# Nanobody variants against a fungal thioredoxin

The target is thioredoxin from Agaricomycetes incertae sedis.

Target sequence: MDATPKVFEDIVLKGGRKPVIVDFYADWCQPCRMLSPTLEQYTEDKSITDGKEFDLVTVDIDKQQELAAQYQVKSLPTVIAFKNGKQIDSFVGAIAPGLVRKFLMSL

Starting nanobody, numbered sequentially: QVQLQESGGGLVQAGGSLRLSCAASGTIFPIYAMGWYRQAPGKEREFVAAITRDGSTTYADSVKGRFTISRDNAKNTVYLQMNSLKPEDTAVYYCAVFVDDERRGLLHLYWGQGTQVTVSS

Structure prediction before any mutation:
Amino acid sequence: MDATPKVFEDIVLKGGRKPVIVDFYADWCQPCRMLSPTLEQYTEDKSITDGKEFDLVTVDIDKQQELAAQYQVKSLPTVIAFKNGKQIDSFVGAIAPGLVRKFLMSL
Amino acid sequence: QVQLQESGGGLVQAGGSLRLSCAASGTIFPIYAMGWYRQAPGKEREFVAAITRDGSTTYADSVKGRFTISRDNAKNTVYLQMNSLKPEDTAVYYCAVFVDDERRGLLHLYWGQGTQVTVSS
């Protein structure tokens, strides 16, 4: 789900115990295009994550400059995990799928 | 440290043209993408245009058909040709570059200090 300020507030900041994965990207960013399909698959298919469930919110930095500035996004891709409306972990770069799974399982 | 040198801003009448330039230096890593963003008084900074090293371009809807982005890879310089300028194009225009760190699969973002474009009626 691509973010607007309203979506971000409702899904990310007002979210509960289910982790919300926020993917900061740009349409022209090829490392982002390498990572995003893995994030989509691994957050939609809970069999990959041993039954753990996630929400995924994507933030296009070219459309949401204020959000990118608020979270001090200085590299693409940047992925931030939220739980109970608070940032709990993050990574940068198009990391390998096994590392994406490890990140998700740690949440 | 990446250094960005912007130029070409100024005052122009509506319907006129300006060409912005931004030269990047101080990196041994390839510059994957270069682009322009703008911020008008009292508004959020917004995307204008970006161009990748291979020449692929993206434009905001508000500037399509009027602005053209281009780059000179040998000089690490990006240009923004702005035609048919309107008063609503008045803003500080910021150069941005995205430096490729292939070893980490990420792009580092650097910002210029901005150049003022003022379009009078």
């Amino acid at each position: 789900m691509d973010a607007t300020p309203k979506v971000f507030e409702d899904i990310v900041l007002k979210g509960g115990r289910k982790p919300v994965i926020v993917d900061f990207y740009a349409d022209w960013c090829q490392p982002c295009r390498m990572l995003s399909p893995t994030l989509e698959q691994y957050t939609e298919d809970k069999s990959i994550t041993d039954g753990k469930e996630f929400d995924l919110v994507t933030v296009d930095i070219d459309k949401q400059q204020e959000l990118a500035a608020q979270y001090q996004v200085k590299s693409l891709p940047t992925v931030i995990a939220f739980k109970n409306g608070k940032q709990i972990d993050s990574f940068v770069g198009a990391i390998a799928p096994g590392l994406v799974r490890k990140f998700l399982m740690s949440l | 440290q990446v250094q960005l040198q912007e130029s070409g801003g100024g005052l122009v009448q509506a319907g006129g043209s300006l060409r912005l330039s931004c030269a990047a230096s101080g990196t041994i890593f390839p510059i994957y993408a270069m682009g322009w963003y703008r911020q008008a008084p009292g508004k959020e900074r917004e995307f204008v245009a970006a161009i990748t090293r291979d020449g692929s371009t993206t434009y905001a809807d508000s500037v399509k058909g009027r602005f053209t982005i281009s780059r000179d890879n040998a000089k690490n310089t990006v240009y923004l040709q702005m035609n048919s300028l309107k008063p609503e194009d008045t803003a500080v225009y910021y150069c941005a570059v995205f430096v490729d760190d292939e070893r980490r699969g990420l792009l580092h973002l650097y910002w210029g200090q901005g150049t003022q474009v003022t379009v009078s009626s």

Every structure here, and every rise, fall or tie in rank, comes from computation rather than measurement.

## H to I at position 108

With this CDR3 replacement, the variant ranks far lower than the starting design, which remains the template. The binder's H108 hydrogen-bonds to target S75, and the variant has no reliable pose. Isoleucine cannot make that bond, but its branched shape could also disturb the loop, so the cause is uncertain.

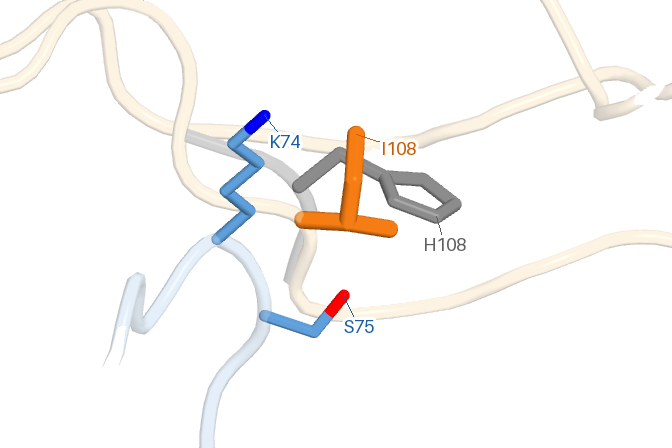
H to I at position 108 near target K74 and S75, with the old side chain gray, the new one orange and target residues blue. These views use one predicted model apiece and draw its polar contacts as dashes; the text counts only contacts that most of the models share.

## Y to L at position 32, G to H at 105, L to A at 109

The variant ranks far lower and cannot be placed with confidence. In the template, CDR1 residue Y32 lies against target W28 and Q30 and hydrogen-bonds to their backbone, which leucine's side chain cannot do. CDR3 residues G105 and L109 bond backbone to backbone with target A94 and K74, respectively. No one replacement can be blamed.

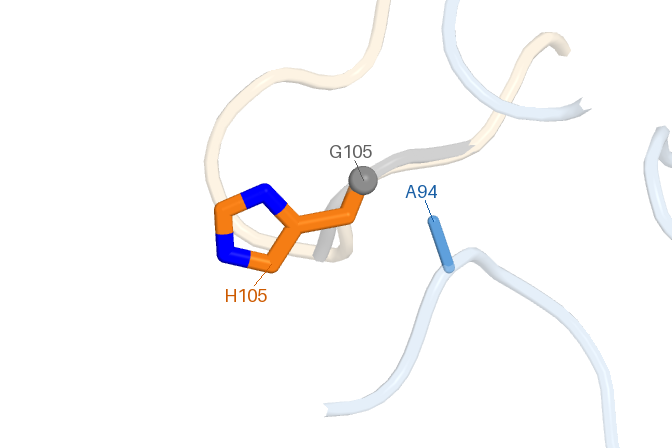
G to H at position 105, beside target A94.

## L to E at position 106, L to R at 107, L to K at 109

Three CDR3 leucines become charged, and the variant ranks far lower, with no dependable pose. The binder's L106 normally rests on target V92 and G93, while L107 covers target C29 and P31 and bonds to the backbone of L76. Burying charges against this largely nonpolar surface is probably costly.

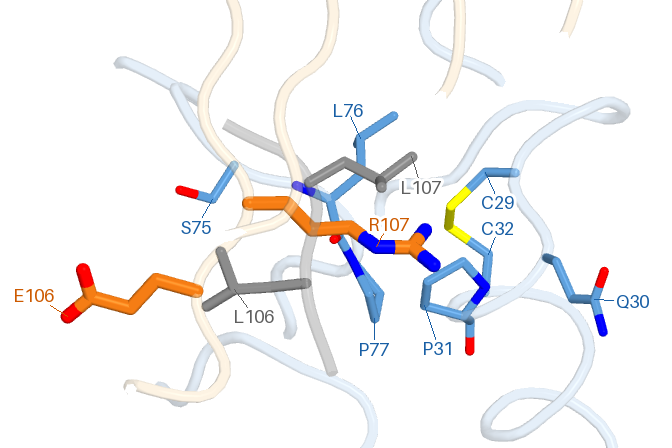
L to R at position 107 and L to E at 106, laid onto the template's pose near target C29, P31, S75 and L76.

## F to L at position 98, L to V at 106, L to V at 109

These CDR3 replacements rank far lower and leave the binding mode unresolved. The template's F98 packs against target W28 and L76. All three new side chains are nonpolar but smaller, which suggests that hydrophobicity is not enough without the reach and shape to fill the site.

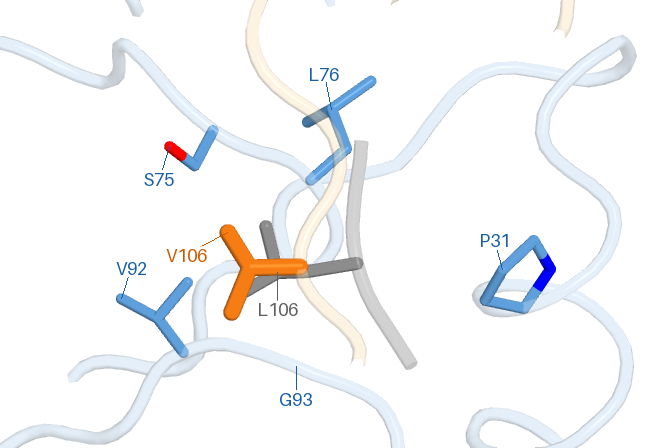
L to V at position 106, with target S75, L76, V92 and G93.

## A to L at position 50, F to Q at 98, L to I at 107

The result ranks far lower, without a credible pose. In CDR2, the binder's A50 only grazes target W28. Glutamine at 98 removes an aromatic partner of that tryptophan, and isoleucine at 107 moves a branch closer to the backbone that bonds with target L76. Either could hurt, but neither is tested alone.

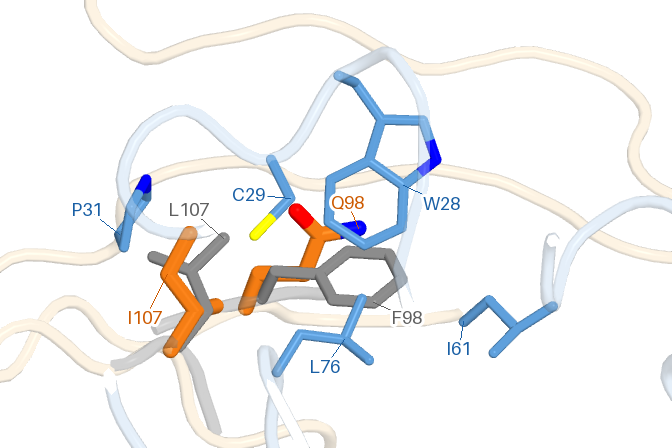
L to I at position 107 and F to Q at 98, near target W28, C29, P31 and L76.

## F to R at position 98, G to N at 105, L to E at 106

This CDR3 variant ranks far lower, and no pose emerges clearly. Charges replace the binder's nonpolar contacts with target W28, L76 and V92, a plausible source of the loss. Any effect of asparagine near target A94 is hidden by the other replacements.

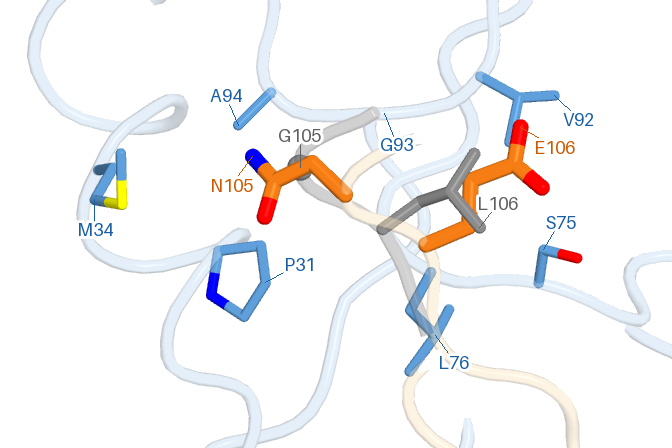
L to E at position 106 and G to N at 105, near target V92, G93 and A94.

## F to Y at position 98, L to F at 106, L to Y at 109

With aromatics at all three CDR3 positions, the variant ranks lower. The binder's F106 adds target S75 to its contacts with V92 and G93. Its Y109 keeps the backbone bond to target K74, packs against V73 and K74, and hydrogen-bonds to the V73 backbone. However, Y98 retains target W28 but loses L76, and framework residue R45 loses its hydrogen bond to target Q65. These losses may outweigh the gains.

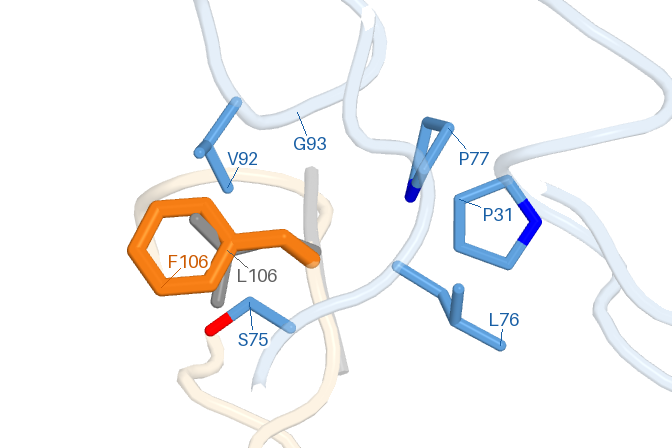
L to F at position 106, with target S75, V92 and G93.

## F to W at position 98

This CDR3 replacement ranks about level with the template and is not carried forward. The binder's tryptophan keeps the contacts with target W28 and L76 and also reaches I61 and S75. The site appears to have room for a larger ring, but the extra contact brings no evident benefit.

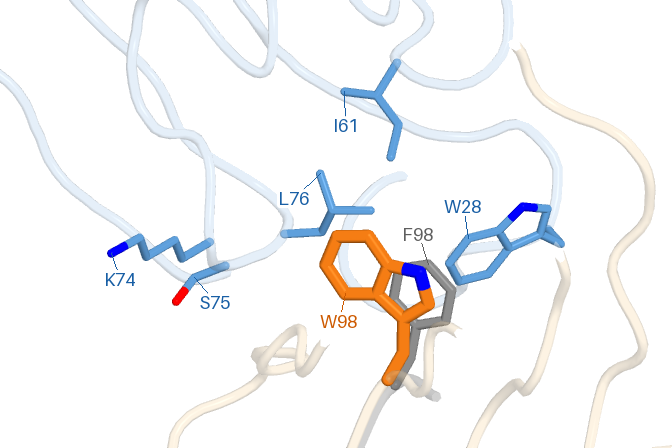
F to W at position 98, among target W28, I61, S75 and L76.

## I to T at position 28, F to D at 29, G to N at 105

The variant ranks higher and becomes the template. In CDR3, N105 keeps glycine's backbone bond to target A94 and now packs against that residue too. Binder positions 28 and 29, in CDR1, make no lasting target contact before or after, though polar residues there may suit solvent exposure or alter the loop. The gain belongs to the three replacements together.

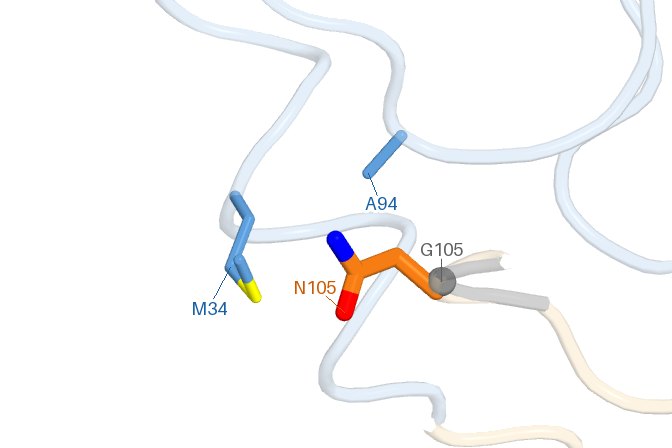
G to N at position 105, near target M34 and A94.

## Y to N at position 32, T to S at 58, N to D at 105

Against the new template, this variant ranks far lower. The binder's N32 merely brushes target W28, giving up tyrosine's hydrogen bond to the W28 backbone and its packing against W28 and Q30. In CDR2, S58 loses threonine's marginal contact with target W28. The binder's D105 keeps the backbone bond and packing with target A94 and adds M34. Losing the tyrosine is the likeliest cause, although a charge beside these nonpolar residues may contribute.

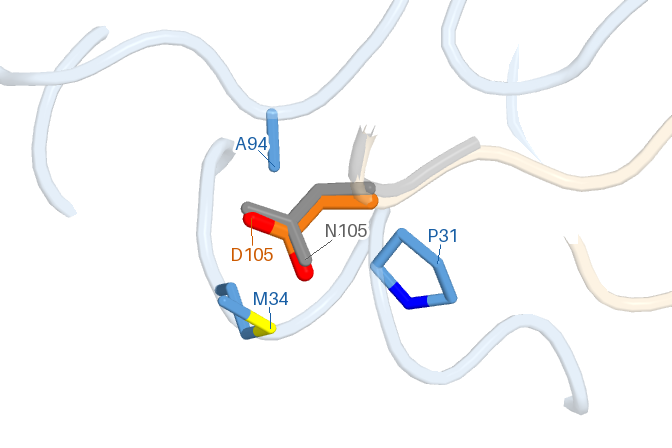
N to D at position 105, near target P31, M34 and A94.

## V to P at position 99

This CDR3 replacement ranks higher, making the variant the new template. Neither valine nor proline touches the target consistently. Elsewhere, the binder's N105 gains a side-chain hydrogen bond to the backbone of target A94, and L106 gains contact with target S75, while H108 loses its hydrogen bond to S75. Proline restricts the backbone and may settle CDR3 into a better-fitting shape. The bond from H108 seems dispensable here, so its loss may not explain the earlier result with isoleucine.

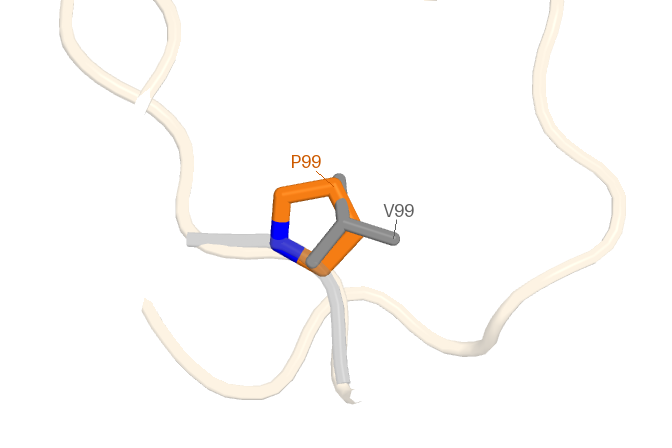
V to P at position 99, with no target residue close enough to draw.

## L to F at position 107

On its own, this CDR3 replacement ranks far lower. Like the template's leucine, phenylalanine contacts target W28, C29 and P31 and keeps the backbone bond to L76. The visible loss is in CDR1, where Y32 no longer hydrogen-bonds to the backbone of target W28. The larger ring may crowd the site and shift its neighbors, though the contacts only partly explain so large a drop.

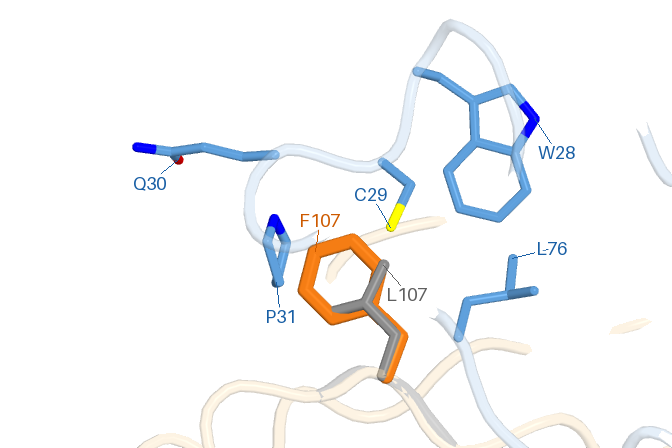
L to F at position 107, with target W28, C29, P31 and L76.

## F to I at position 98, L to R at 106, L to Y at 107

These CDR3 replacements rank far lower, and the model finds no convincing pose. The binder loses its ring against target W28 and L76 and gains a charge where leucine meets target V92. Tyrosine at 107 may also be too bulky, as phenylalanine appears to be.

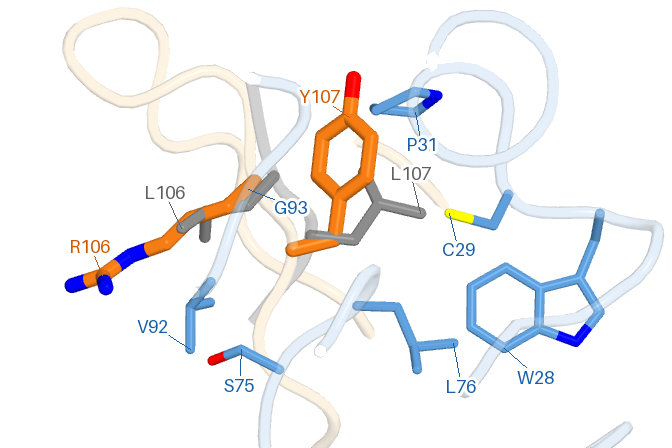
L to Y at position 107 and L to R at 106, near target W28, C29, P31 and V92.

## T to Y at position 52, F to Y at 98, L to Y at 106

The three tyrosines rank far lower, leaving the binder's placement uncertain. In the template, CDR2 residue T52 sits at the fringe of target W28, while F98 and L106 cover mostly nonpolar patches. Added bulk or buried hydroxyls could be responsible, but no contacts are available to decide.

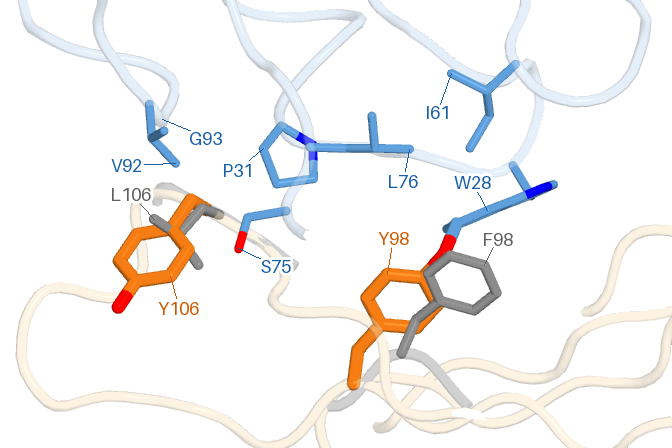
L to Y at position 106 and F to Y at 98, near target W28, L76, V92 and G93.

## Y to F at position 32, N to F at 105, L to T at 109

This combination ranks far lower and lacks a trustworthy pose. Phenylalanine at binder positions 32 and 105 cannot supply the template's side-chain hydrogen bonds to the backbone of target W28 and A94. Threonine also offers less surface than L109, which packs against target K74. Their separate effects are unknown.

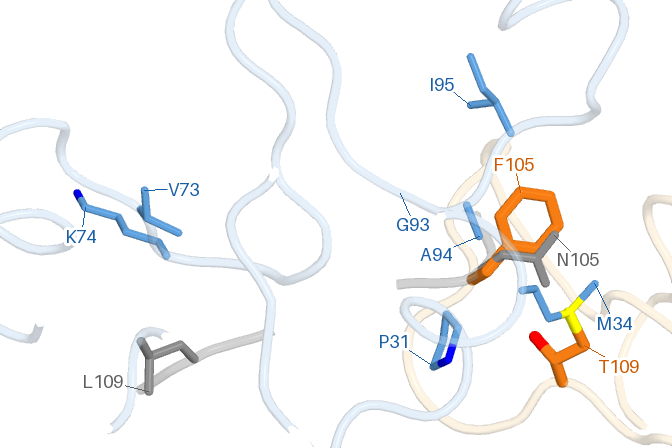
N to F at position 105 and L to T at 109, near target V73, K74, M34 and A94.

## A to I at position 33, N to L at 105, L to E at 109

The variant ranks far lower, with its pose undetermined. In CDR1, the template's A33 sits against target W28, where isoleucine may not fit. Leucine at 105 removes the amide that bonds to target A94. Glutamate at 109 might pair with target K74, but nothing here shows that it does.

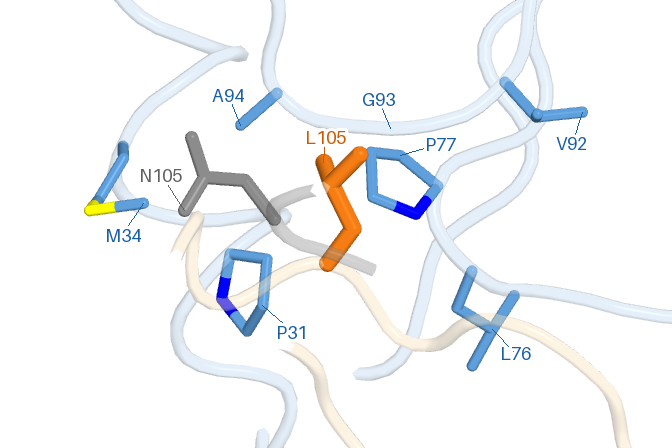
N to L at position 105, laid onto the template's pose near target P31, M34 and A94.

## A to L at position 50, F to Y at 98, N to Y at 105

Here the variant ranks lower. The binder's L50 packs against target W28 more fully than alanine does, and L109 gains contact with target S75 and L76. Its Y105 reaches target M34 and keeps the backbone bond and packing with A94, but loses asparagine's side-chain bond. Once more, Y98 keeps target W28 and loses L76, hinting that a hydroxyl suits this spot poorly.

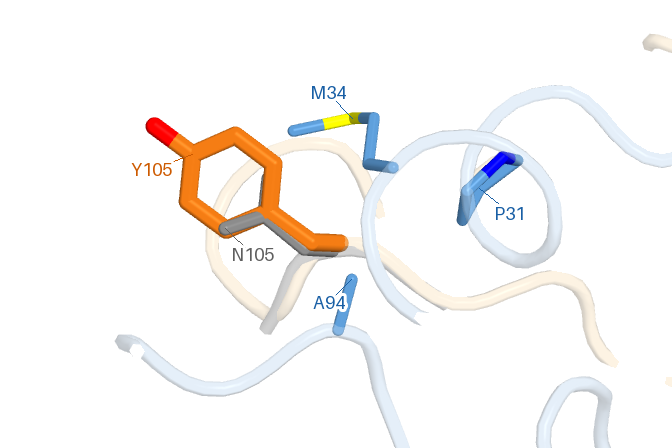
N to Y at position 105, near target P31, M34 and A94.

## F to Y at position 98, N to Q at 105, L to G at 107

This CDR3 variant ranks far lower and yields no well-defined complex. Glycine removes the binder side chain covering target W28, C29 and P31, and probably loosens the loop. Glutamine's longer reach toward target A94 and the tyrosine at 98 may add to the loss.

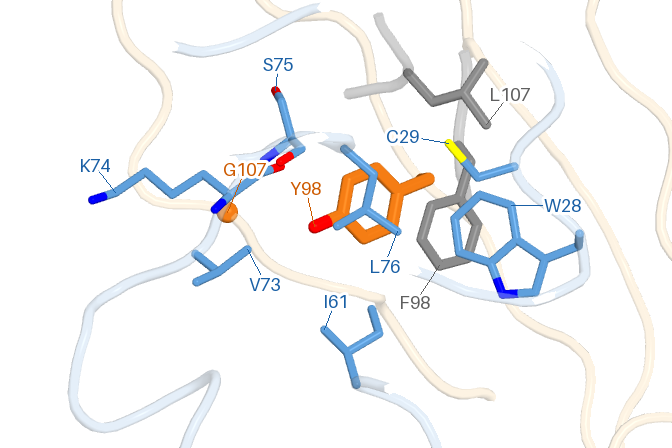
F to Y at position 98 and L to G at 107, near target W28, C29 and L76.

## The final design and what the target favors

The best design carries I to T at position 28, F to D at 29, V to P at 99 and G to N at 105. It ranks far higher than the start and has a confidently predicted interface.

Final sequence: QVQLQESGGGLVQAGGSLRLSCAASGTTDPIYAMGWYRQAPGKEREFVAAITRDGSTTYADSVKGRFTISRDNAKNTVYLQMNSLKPEDTAVYYCAVFPDDERRNLLHLYWGQGTQVTVSS

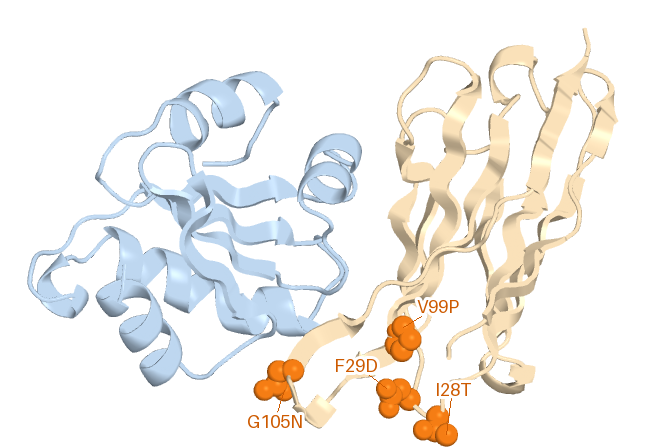
The final complex, with the target pale blue, the binder pale orange and the side chains that differ from the start as orange spheres.

The predictions favor a CDR3 that bonds backbone to backbone with target A94, L76 and K74 through binder positions 105, 107 and 109. Proline at 99 seems to support this arrangement. At 105 they favor asparagine, whose small amide also bonds to target A94. They favor leucine at 107 and, less certainly, at 106 and 109, along with phenylalanine or tryptophan at 98.

Target W28 is a hub for binder Y32, A33, F98 and L107, so the predictions support keeping a hydrogen-bonding aromatic at 32 and a small residue at 33. Framework residues Y37, R45 and F47 engage target D62 and Q65 but remain untested, as does binder E44, which lies near the like charge of target E66.

The clearest replacements to avoid are phenylalanine at 107 and isoleucine at 108, each unfavorable alone. Charges at 98, 106, 107 or 109 and tyrosine at 98 also fare poorly, though only in combinations. Overall, the predictions favor a well-shaped loop with closely fitting nonpolar side chains over added bulk.